Replacements in a minibinder against an acyl-CoA thioesterase

The target was an acyl-CoA thioesterase from unclassified Ignavibacteriota.

Target sequence: MIFNTRKHVKPPDLSPSGALMGGVLMEWIDEEASIFVICQLNNNKVVTKYMSEVEFVSPAFRGDIIEIGCELISLGRTSVTLKCLVRVKGTETVIVTIDKIVFVNMDGNGRSKPHGLTMEMLNERSNQQ

Starting binder sequence: SNKIEIDFSDMTPEQKRQFFRRNSQVFTDAFIASSNKANAKKGIESTYKRFKKELDEYKKENS

In silico complex, binder last:
């Protein structure tokens, strides 16, 4: 799991209940996951096909620094599947888990297109960290 | 299981963002411990169906 994004939960991000707005968090997750895939593919034309096995574990609050982690699960011919974890930095508090987020590589004309990657190619990139 | 699935296959990136923005409270409720997890799942599913119906009507008008 690679945690490339950290967000400081600030007053404008809060719902009236004092918890981080759920829609804001979902957008942050989708953005980080999209960027993760874009960086692997060298293509900024990816779309989220679906999220599955989303589990809402606990809210985040003002002053929390959350970190969003992604991990590659599988590759299809045109698709990339990740899992994601959101946690409070420096704690064991889990905010949300997503077992599968599926992205599709696009050609810019609304059609899916092969990405040409293999697990071996992506593992070589992760070994350089 | 009270885990949720959301299918974005028929949404543009902007429609996906609008889904999250316009329906932020149902997601917030899913995170709050006072909410029944099964009811939170039902709320998100109901909201998704309503949003999809609106998208389908929009697509018919603009196809």
């Amino acid at each position: 799991m690679i945690f490339n994004t950290r967000k400081h939960v600030k007053p404008p991000d809060l719902s009236p209940s004092g918890a981080l707005m759920g829609g804001v968090l979902m957008e942050w997750i989708d953005e980080e996951a999209s960027i993760f895939v874009i960086c692997q593919l060298n293509n900024n034309k990816v779309v989220t096909k679906y999220m599955s096995e989303v589990e809402f574990v606990s809210p985040a609050f003002r002053g929390d620094i959350i970190e969003i982690g992604c991990e590659l699960i599988s590759l299809g011919r045109t698709s990339v599947t990740l899992k994601c974890l959101v946690r409070v930095k420096g704690t064991e508090t889990v905010i949300v888990t997503i077992d599968k987020i599926v992205f599709v590589n696009m050609d810019g004309n609304g059609r899916s297109k092969p990405h040409g990657l293999t697990m071996e190619m992506l593992n070589e990139r992760s070994n350089q960290q | 299981s009270n885990k949720i699935e959301i299918d974005f296959s028929d949404m543009t990136p902007e429609q996906k963002r609008q889904f999250f923005r316009r329906n932020s409270q149902v997601f917030t409720d899913a995170f709050i411990a006072s909410s029944n997890k099964a009811n939170a799942k039902k709320g998100i599913e109901s909201t998704y169906k309503r949003f999809k119906k609106e998208l389908d009507e929009y697509k018919k008008e603009n196809s």

All structures and binding effects described here were inferred by computation, and none was observed in an experiment.

1. The first step was Ile44→Leu, in the binder's second helix, where isoleucine rested against the target's Phe56. In the prediction, this amounted to a large downgrade to binding, and the starting design remained the parent. Leucine still reached Phe56, but the binder's Phe20 lost contact with target Met51, and its Arg21 stopped packing against target Glu27. The two isomers branch at different carbons, so the change may have disturbed how the binder's helices fitted together.

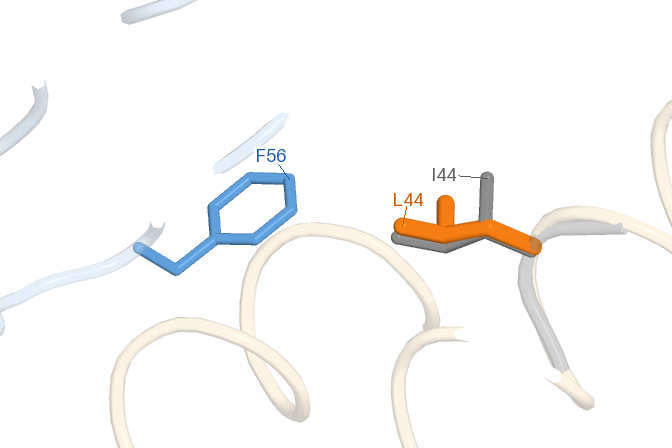
Ile44→Leu beside target Phe56, with the old side chain in gray, the new one in orange and target residues in blue. Dashes in these pictures mark polar contacts in a single prediction; the description keeps to bonds found in a majority of the models.

2. Ile6→Glu altered the binder's strand, at a residue whose backbone was hydrogen-bonded to that of target Met51. The variant was predicted to bind far less tightly than the parent and was discarded. It could not be placed reliably on the target. Glutamate can form the same backbone bonds, so the likely cost lay in exchanging a hydrophobic, strand-favoring side chain for a charged one.

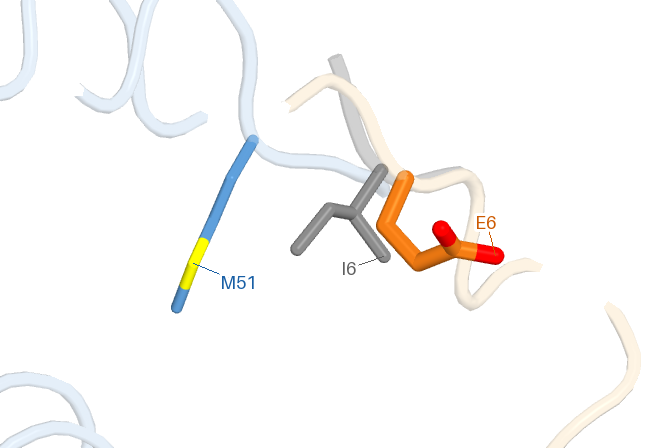
Ile6→Glu, shown with target Met51.

3. Ser9→Asp fell in the loop after that strand, where serine made a backbone hydrogen bond with target Lys49. The replacement pushed predicted binding downward and was not kept. Aspartate preserved the bond and leaned against Lys49, but formed no salt bridge with it. Meanwhile, binder Phe20 lost target Met51, and binder Lys37 lost its hydrogen bond to the backbone of target Phe56. The new side chain may have shifted the binder slightly out of position.

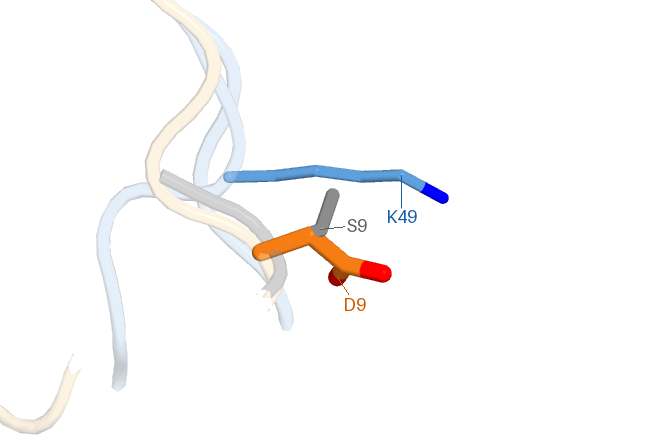
Ser9→Asp, shown with target Lys49.

4. Ser34→Ala/Ser35→Gly replaced two serines near the end of the binder's first helix, neither in stable contact with the target. The change seemed to help predicted binding, and the variant became the parent. Ala34 lay against the target's Phe56 and Val57, while Gly35 formed a backbone hydrogen bond with Val57. The binder's Phe31 also gained target Met26 and its Ala40 gained target Phe56, although the links from binder Phe20 to target Gly23 and from binder Lys37 to target Phe56 disappeared. Smaller side chains without hydroxyl groups probably let the helix end approach more closely, but the two replacements could not be credited separately.

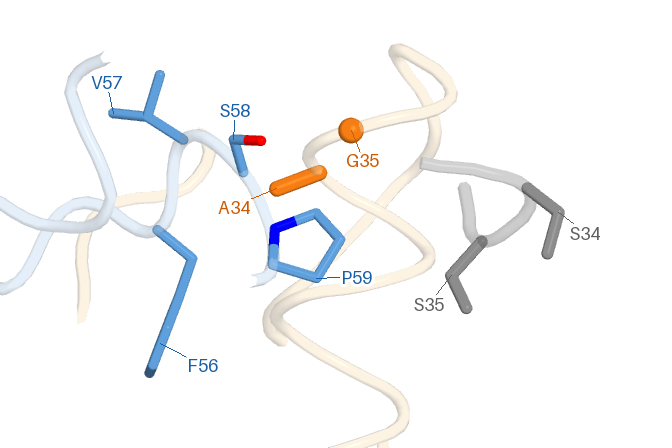
Ser34→Ala/Ser35→Gly with target Phe56, Val57, Ser58 and Pro59, the old binder superimposed on the new pose.

5. Phe27→Asp replaced a ring on the binder's first helix that touched the target's Gly22, Met26 and Phe56. The model indicated severely impaired binding, and the parent was retained. No dependable arrangement of the complex emerged. A short carboxylate would neither fill the ring's space nor be well solvated on this nonpolar patch, which plausibly explained the loss.

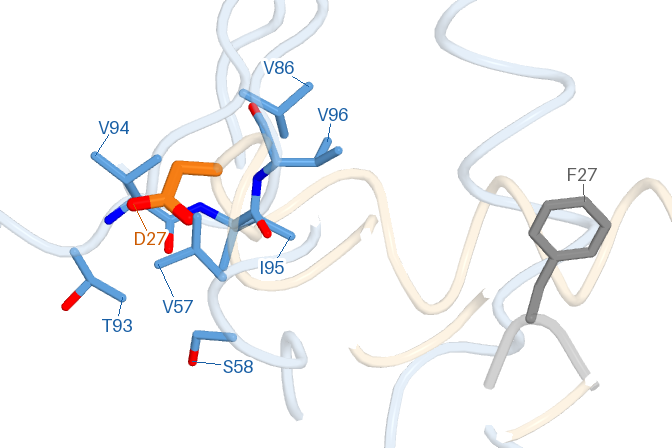
Phe27→Asp superimposed on the earlier design's pose, with target Val57, Ser58, Val86 and Thr93 to Val96.

6. Ile4→Val shortened a binder strand residue that made backbone hydrogen bonds with the target's Glu53 and Val54 and packed against its Val54 and Phe56. This counted as an upgrade to predicted binding and was carried forward. Valine kept all the same partners, so the contacts did not explain the gain. It retained the β-branching that suits a strand, and may simply have fitted more easily with one carbon fewer.

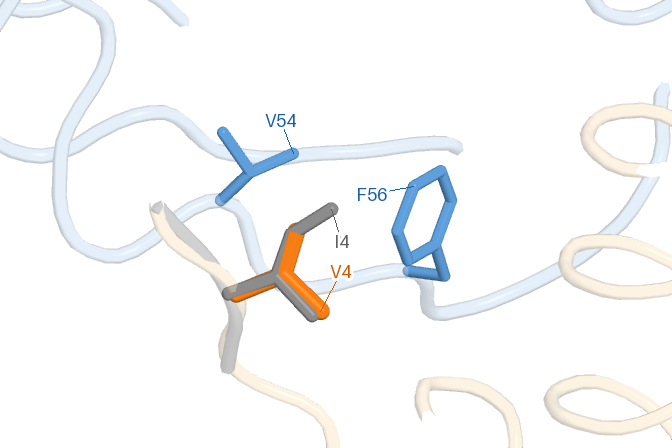
Ile4→Val, shown with target Val54 and Phe56.

7. Glu5→Asp shortened the next residue of the binder's strand, which lay against target Ser52. The variant was expected to bind about as tightly as the parent, which stayed in place. Aspartate traded that packing for hydrogen bonds to Ser52 and to the backbone of target Glu53. Such bonds compete with water, and they may have only offset the lost packing.

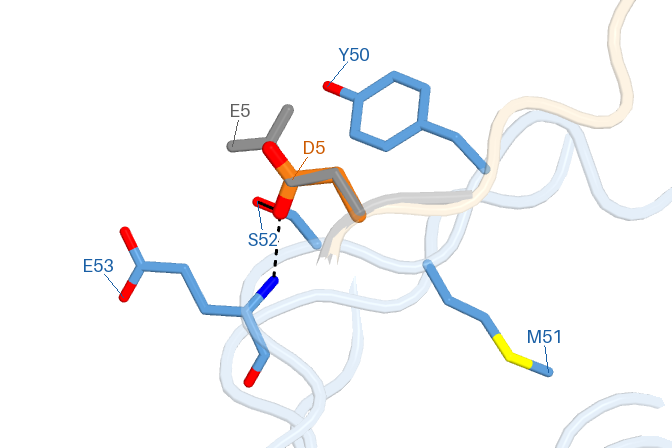
Glu5→Asp, shown with target Tyr50, Met51, Ser52 and Glu53.

8. Ser9→Asn/Phe31→Leu combined replacements in the binder's loop and first helix. Ser9 had its backbone bond to target Lys49, while Phe31 occupied a largely nonpolar pocket formed by the target's Gly22, Leu25, Phe56, Ser58, Pro59, Ile95 and Val96. Together they drove predicted binding sharply downward, and neither was kept. Asn9 held the bond and packed against Lys49, but Leu31 no longer reached Gly22, Leu25 or Val96. The binder's Val4, Lys16 and Phe20 also lost packing with the target's Phe56, Thr48 and Met51, respectively. An underfilled pocket was a likely cause, although Asn9 may have contributed.

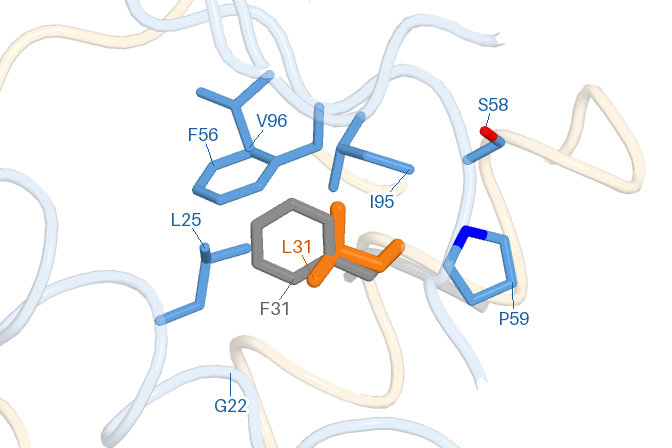
Phe31→Leu, shown with target Gly22, Leu25, Phe56, Ser58, Pro59, Ile95 and Val96.

9. Phe31→Asn replaced the binder's ring in that same pocket, this time alone. The change appeared to hurt modelled binding badly and was rejected. Asparagine touched the target's Phe56, Ser58 and Pro59 and hydrogen-bonded to the Ser58 backbone, but left Gly22, Leu25, Ile95 and Val96 out of reach. Other contacts were rearranged, including loss of the salt bridge from binder Lys3 to target Asp99. A hydrogen bond at the rim was apparently a poor exchange for burying an aromatic ring.

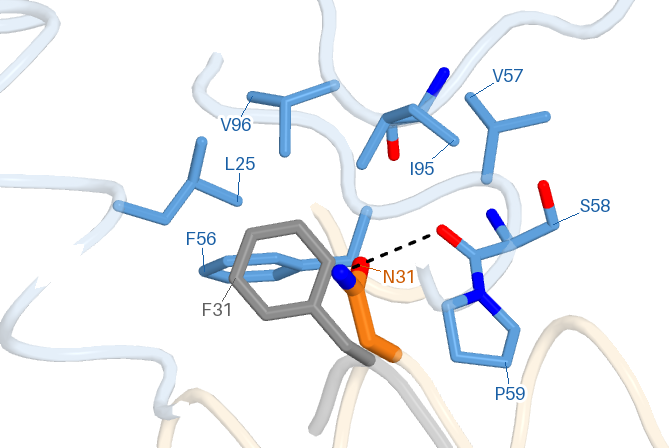
Phe31→Asn, shown with target Leu25, Phe56 to Pro59, Ile95 and Val96.

10. Phe27→Asp was tried again, now in the parent carrying Val4, where the binder's ring still contacted the target's Gly22, Met26 and Phe56. The computed result was greatly impaired binding, and the parent stood. As in step 5, the binder found no credible placement, consistent with this patch needing nonpolar cover in either background.

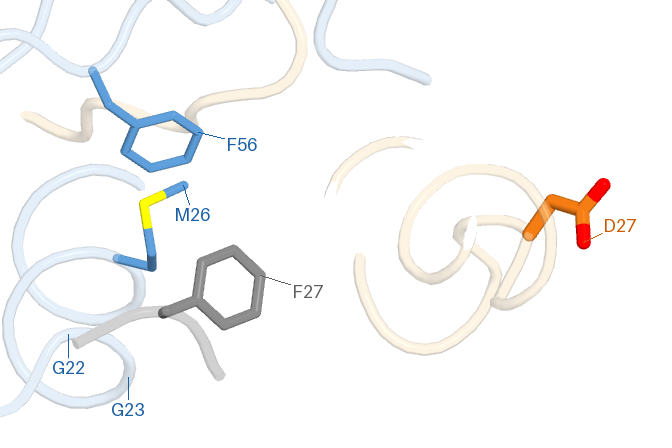
Phe27→Asp superimposed on the earlier design's pose, with target Gly22, Gly23, Met26 and Phe56.

11. Lys16→Ile/Ala34→Ile altered both ends of the binder's first helix. Lys16 packed against the target's Asp30 and Thr48, making a salt bridge with the former and a hydrogen bond with the latter, while Ala34 sat against the target's Phe56 and Val57. The pair represented a major downgrade to predicted binding and was dropped. The structure of the complex was too uncertain to assign contacts. Isoleucine could not supply the lysine's polar bonds and may have crowded the alanine's site, so either replacement or both could have been responsible.

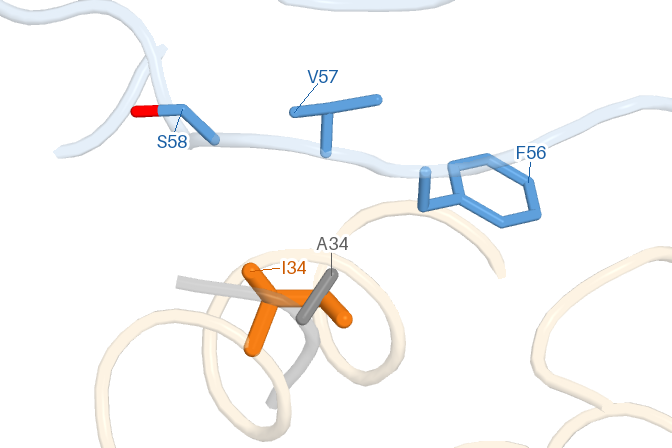
Ala34→Ile, shown with target Phe56, Val57 and Ser58.

12. Ser9→Val returned to the binder loop residue bonded through its backbone to target Lys49. This variant was predicted to bind less tightly than the parent and was set aside. Valine kept the bond and added packing on Lys49, while binder Phe20 lost target Met51. The same pattern had accompanied aspartate and asparagine, suggesting that larger side chains here nudged the binder out of position whatever their polarity.

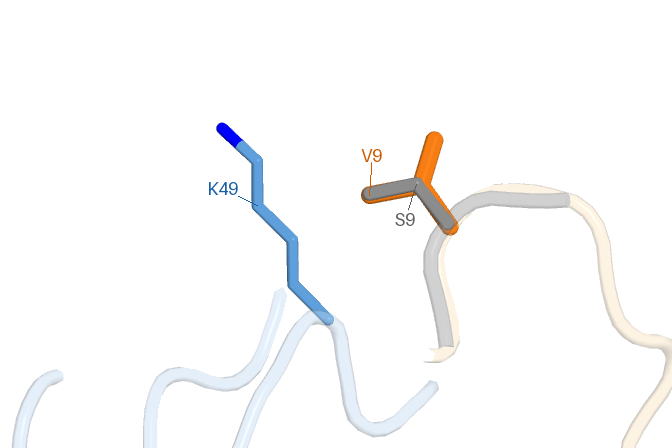
Ser9→Val, shown with target Lys49.

13. Phe31→Arg put a long, charged side chain in place of the binder's ring among the target's Leu25, Phe56, Pro59, Ile95 and their neighbors. It sent predicted binding steeply downward and was not adopted. The model gave no trustworthy pose. Arginine had ample length, but its charge was probably costly to bury in a pocket with no acidic partner.

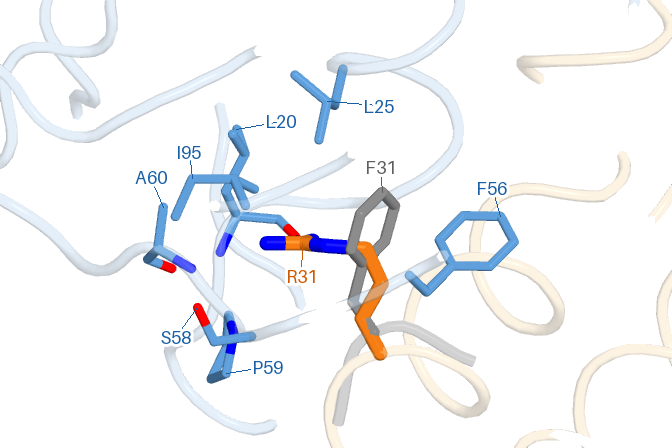
Phe31→Arg, shown with target Leu20, Leu25, Phe56, Ser58, Pro59, Ala60 and Ile95.

14. Lys3→Arg lay near the binder's N-terminus, where lysine packed against the target's Glu53 and Glu55 and formed salt bridges with its Glu53 and Asp99. The change seemed to do little to predicted binding, so lysine stayed. Arginine kept the packing and the Glu53 bridge, and exchanged Asp99 for Glu55 as its other ionic partner. This acidic cluster appeared to accept either positive side chain.

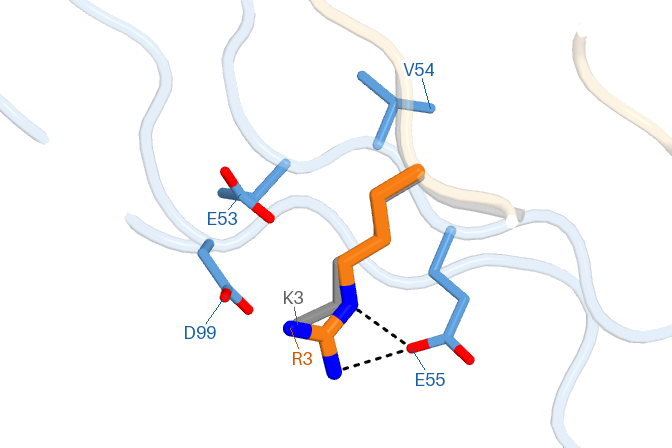
Lys3→Arg, shown with target Glu53, Val54, Glu55 and Asp99.

15. Asn2→Tyr enlarged a binder loop residue that only grazed the target's Val54, Glu55 and Phe56. The model reported impaired binding, and the replacement was discarded. Tyrosine packed against Phe56, and binder Ser1 gained packing and a hydrogen bond with target Glu55, but binder Ala40 lost its contact with Phe56. The new ring may have displaced an existing partner of Phe56, although the contacts did not clearly account for a net loss.

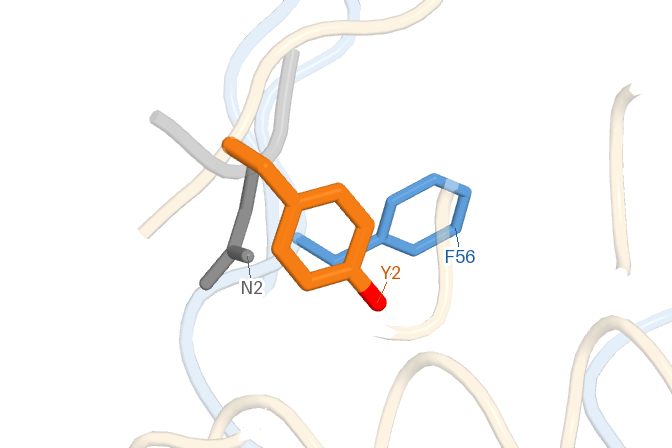
Asn2→Tyr, shown with target Phe56.

16. Gly35→Thr added a side chain at the end of the binder's first helix, where glycine made a backbone hydrogen bond with target Val57. This was a severe downgrade to computed binding, and glycine was retained. Threonine made no lasting contact with the target, and the binder's Ala34 and Ala40 both came away from target Phe56. A new salt bridge from binder Lys37 to target Glu55 and restored packing of binder Phe20 on target Gly23 did not compensate. Since serine had also lacked the Val57 bond, close approach probably depended on glycine's small size or backbone flexibility.

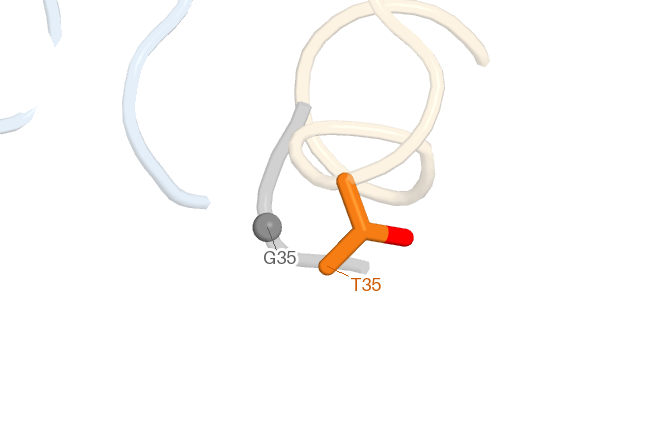
Gly35→Thr with the old binder superimposed on the new pose, no target residue being near enough to draw.

17. Ala40→Tyr enlarged a residue in the loop between the binder's helices, where alanine touched target Phe56. The variant was predicted to bind more tightly than the parent and took its place. Tyrosine kept the packing and added a hydrogen bond to the Phe56 backbone, although binder Val4 no longer packed against that residue. The likely advantage was that one side chain could both cover a nonpolar surface and satisfy a backbone polar group.

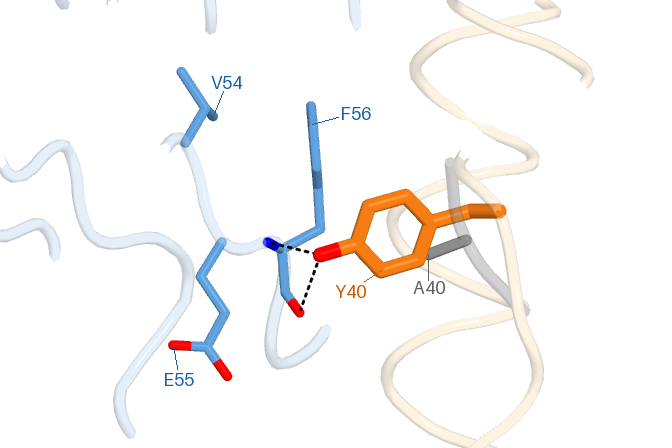
Ala40→Tyr, shown with target Val54, Glu55 and Phe56.

18. Gln25→Phe changed a residue of the binder's first helix that scarcely brushed the target's Ser15 and Pro16. It moved predicted binding essentially nowhere and was not carried forward. Phenylalanine formed no consistent contact with the target, presumably because the position was too peripheral for a ring to be buried.

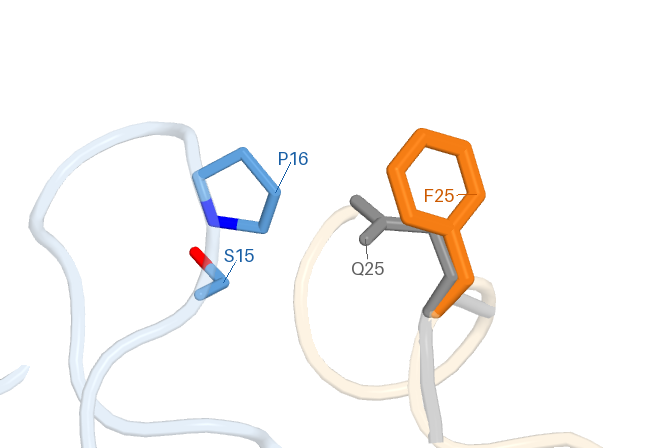
Gln25→Phe, shown with target Ser15 and Pro16.

The best design overall came from step 17 and carried Ile4→Val/Ser34→Ala/Ser35→Gly/Ala40→Tyr. Its interface was modelled with confidence, and it was predicted to bind far better than the starting design.

Final binder sequence: SNKVEIDFSDMTPEQKRQFFRRNSQVFTDAFIAAGNKANYKKGIESTYKRFKKELDEYKKENS

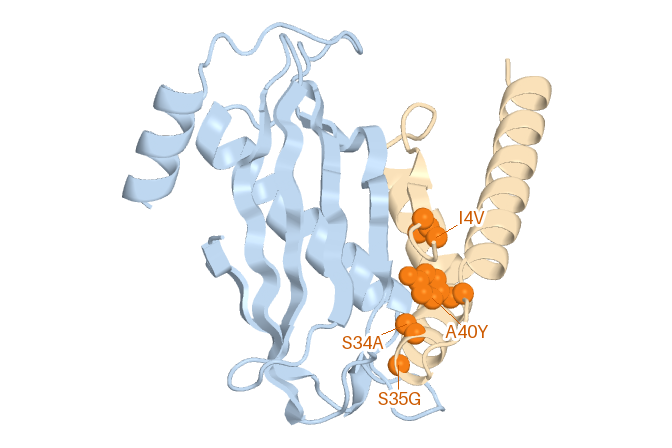
The final complex, with the target in pale blue, the binder in pale orange and side chains that differ from the start as orange spheres.

The predictions favored a binder that paired a strand with the target's Lys49 to Val54 segment and covered the nonpolar surface around the target's Phe56. Along that strand and the following loop, they favored valine at binder position 4, isoleucine over glutamate at 6 and a small serine at 9. At the center of the interface, they favored phenylalanine at binder position 27, against target Gly22, Met26 and Phe56, and at 31, in the pocket reaching target Leu25, Ile95 and Val96. Around target Phe56 and Val57, the preferred binder residues were a small Ala34 with Gly35, a hydrogen-bonding Tyr40, and isoleucine over leucine at 44.

The binder's Lys16 and Arg21 formed salt bridges with the target's Asp30 and Glu27, although neither was tested alone. Binder position 3 accepted either lysine or arginine, position 5 either acidic residue, and position 25 glutamine or phenylalanine. The predictions argued most strongly against charge at binder positions 6, 27 and 31, a small polar residue at 31, threonine at 35 and leucine at 44. They also disfavored added bulk at 2 and 9, where new local contacts came with losses elsewhere in the interface.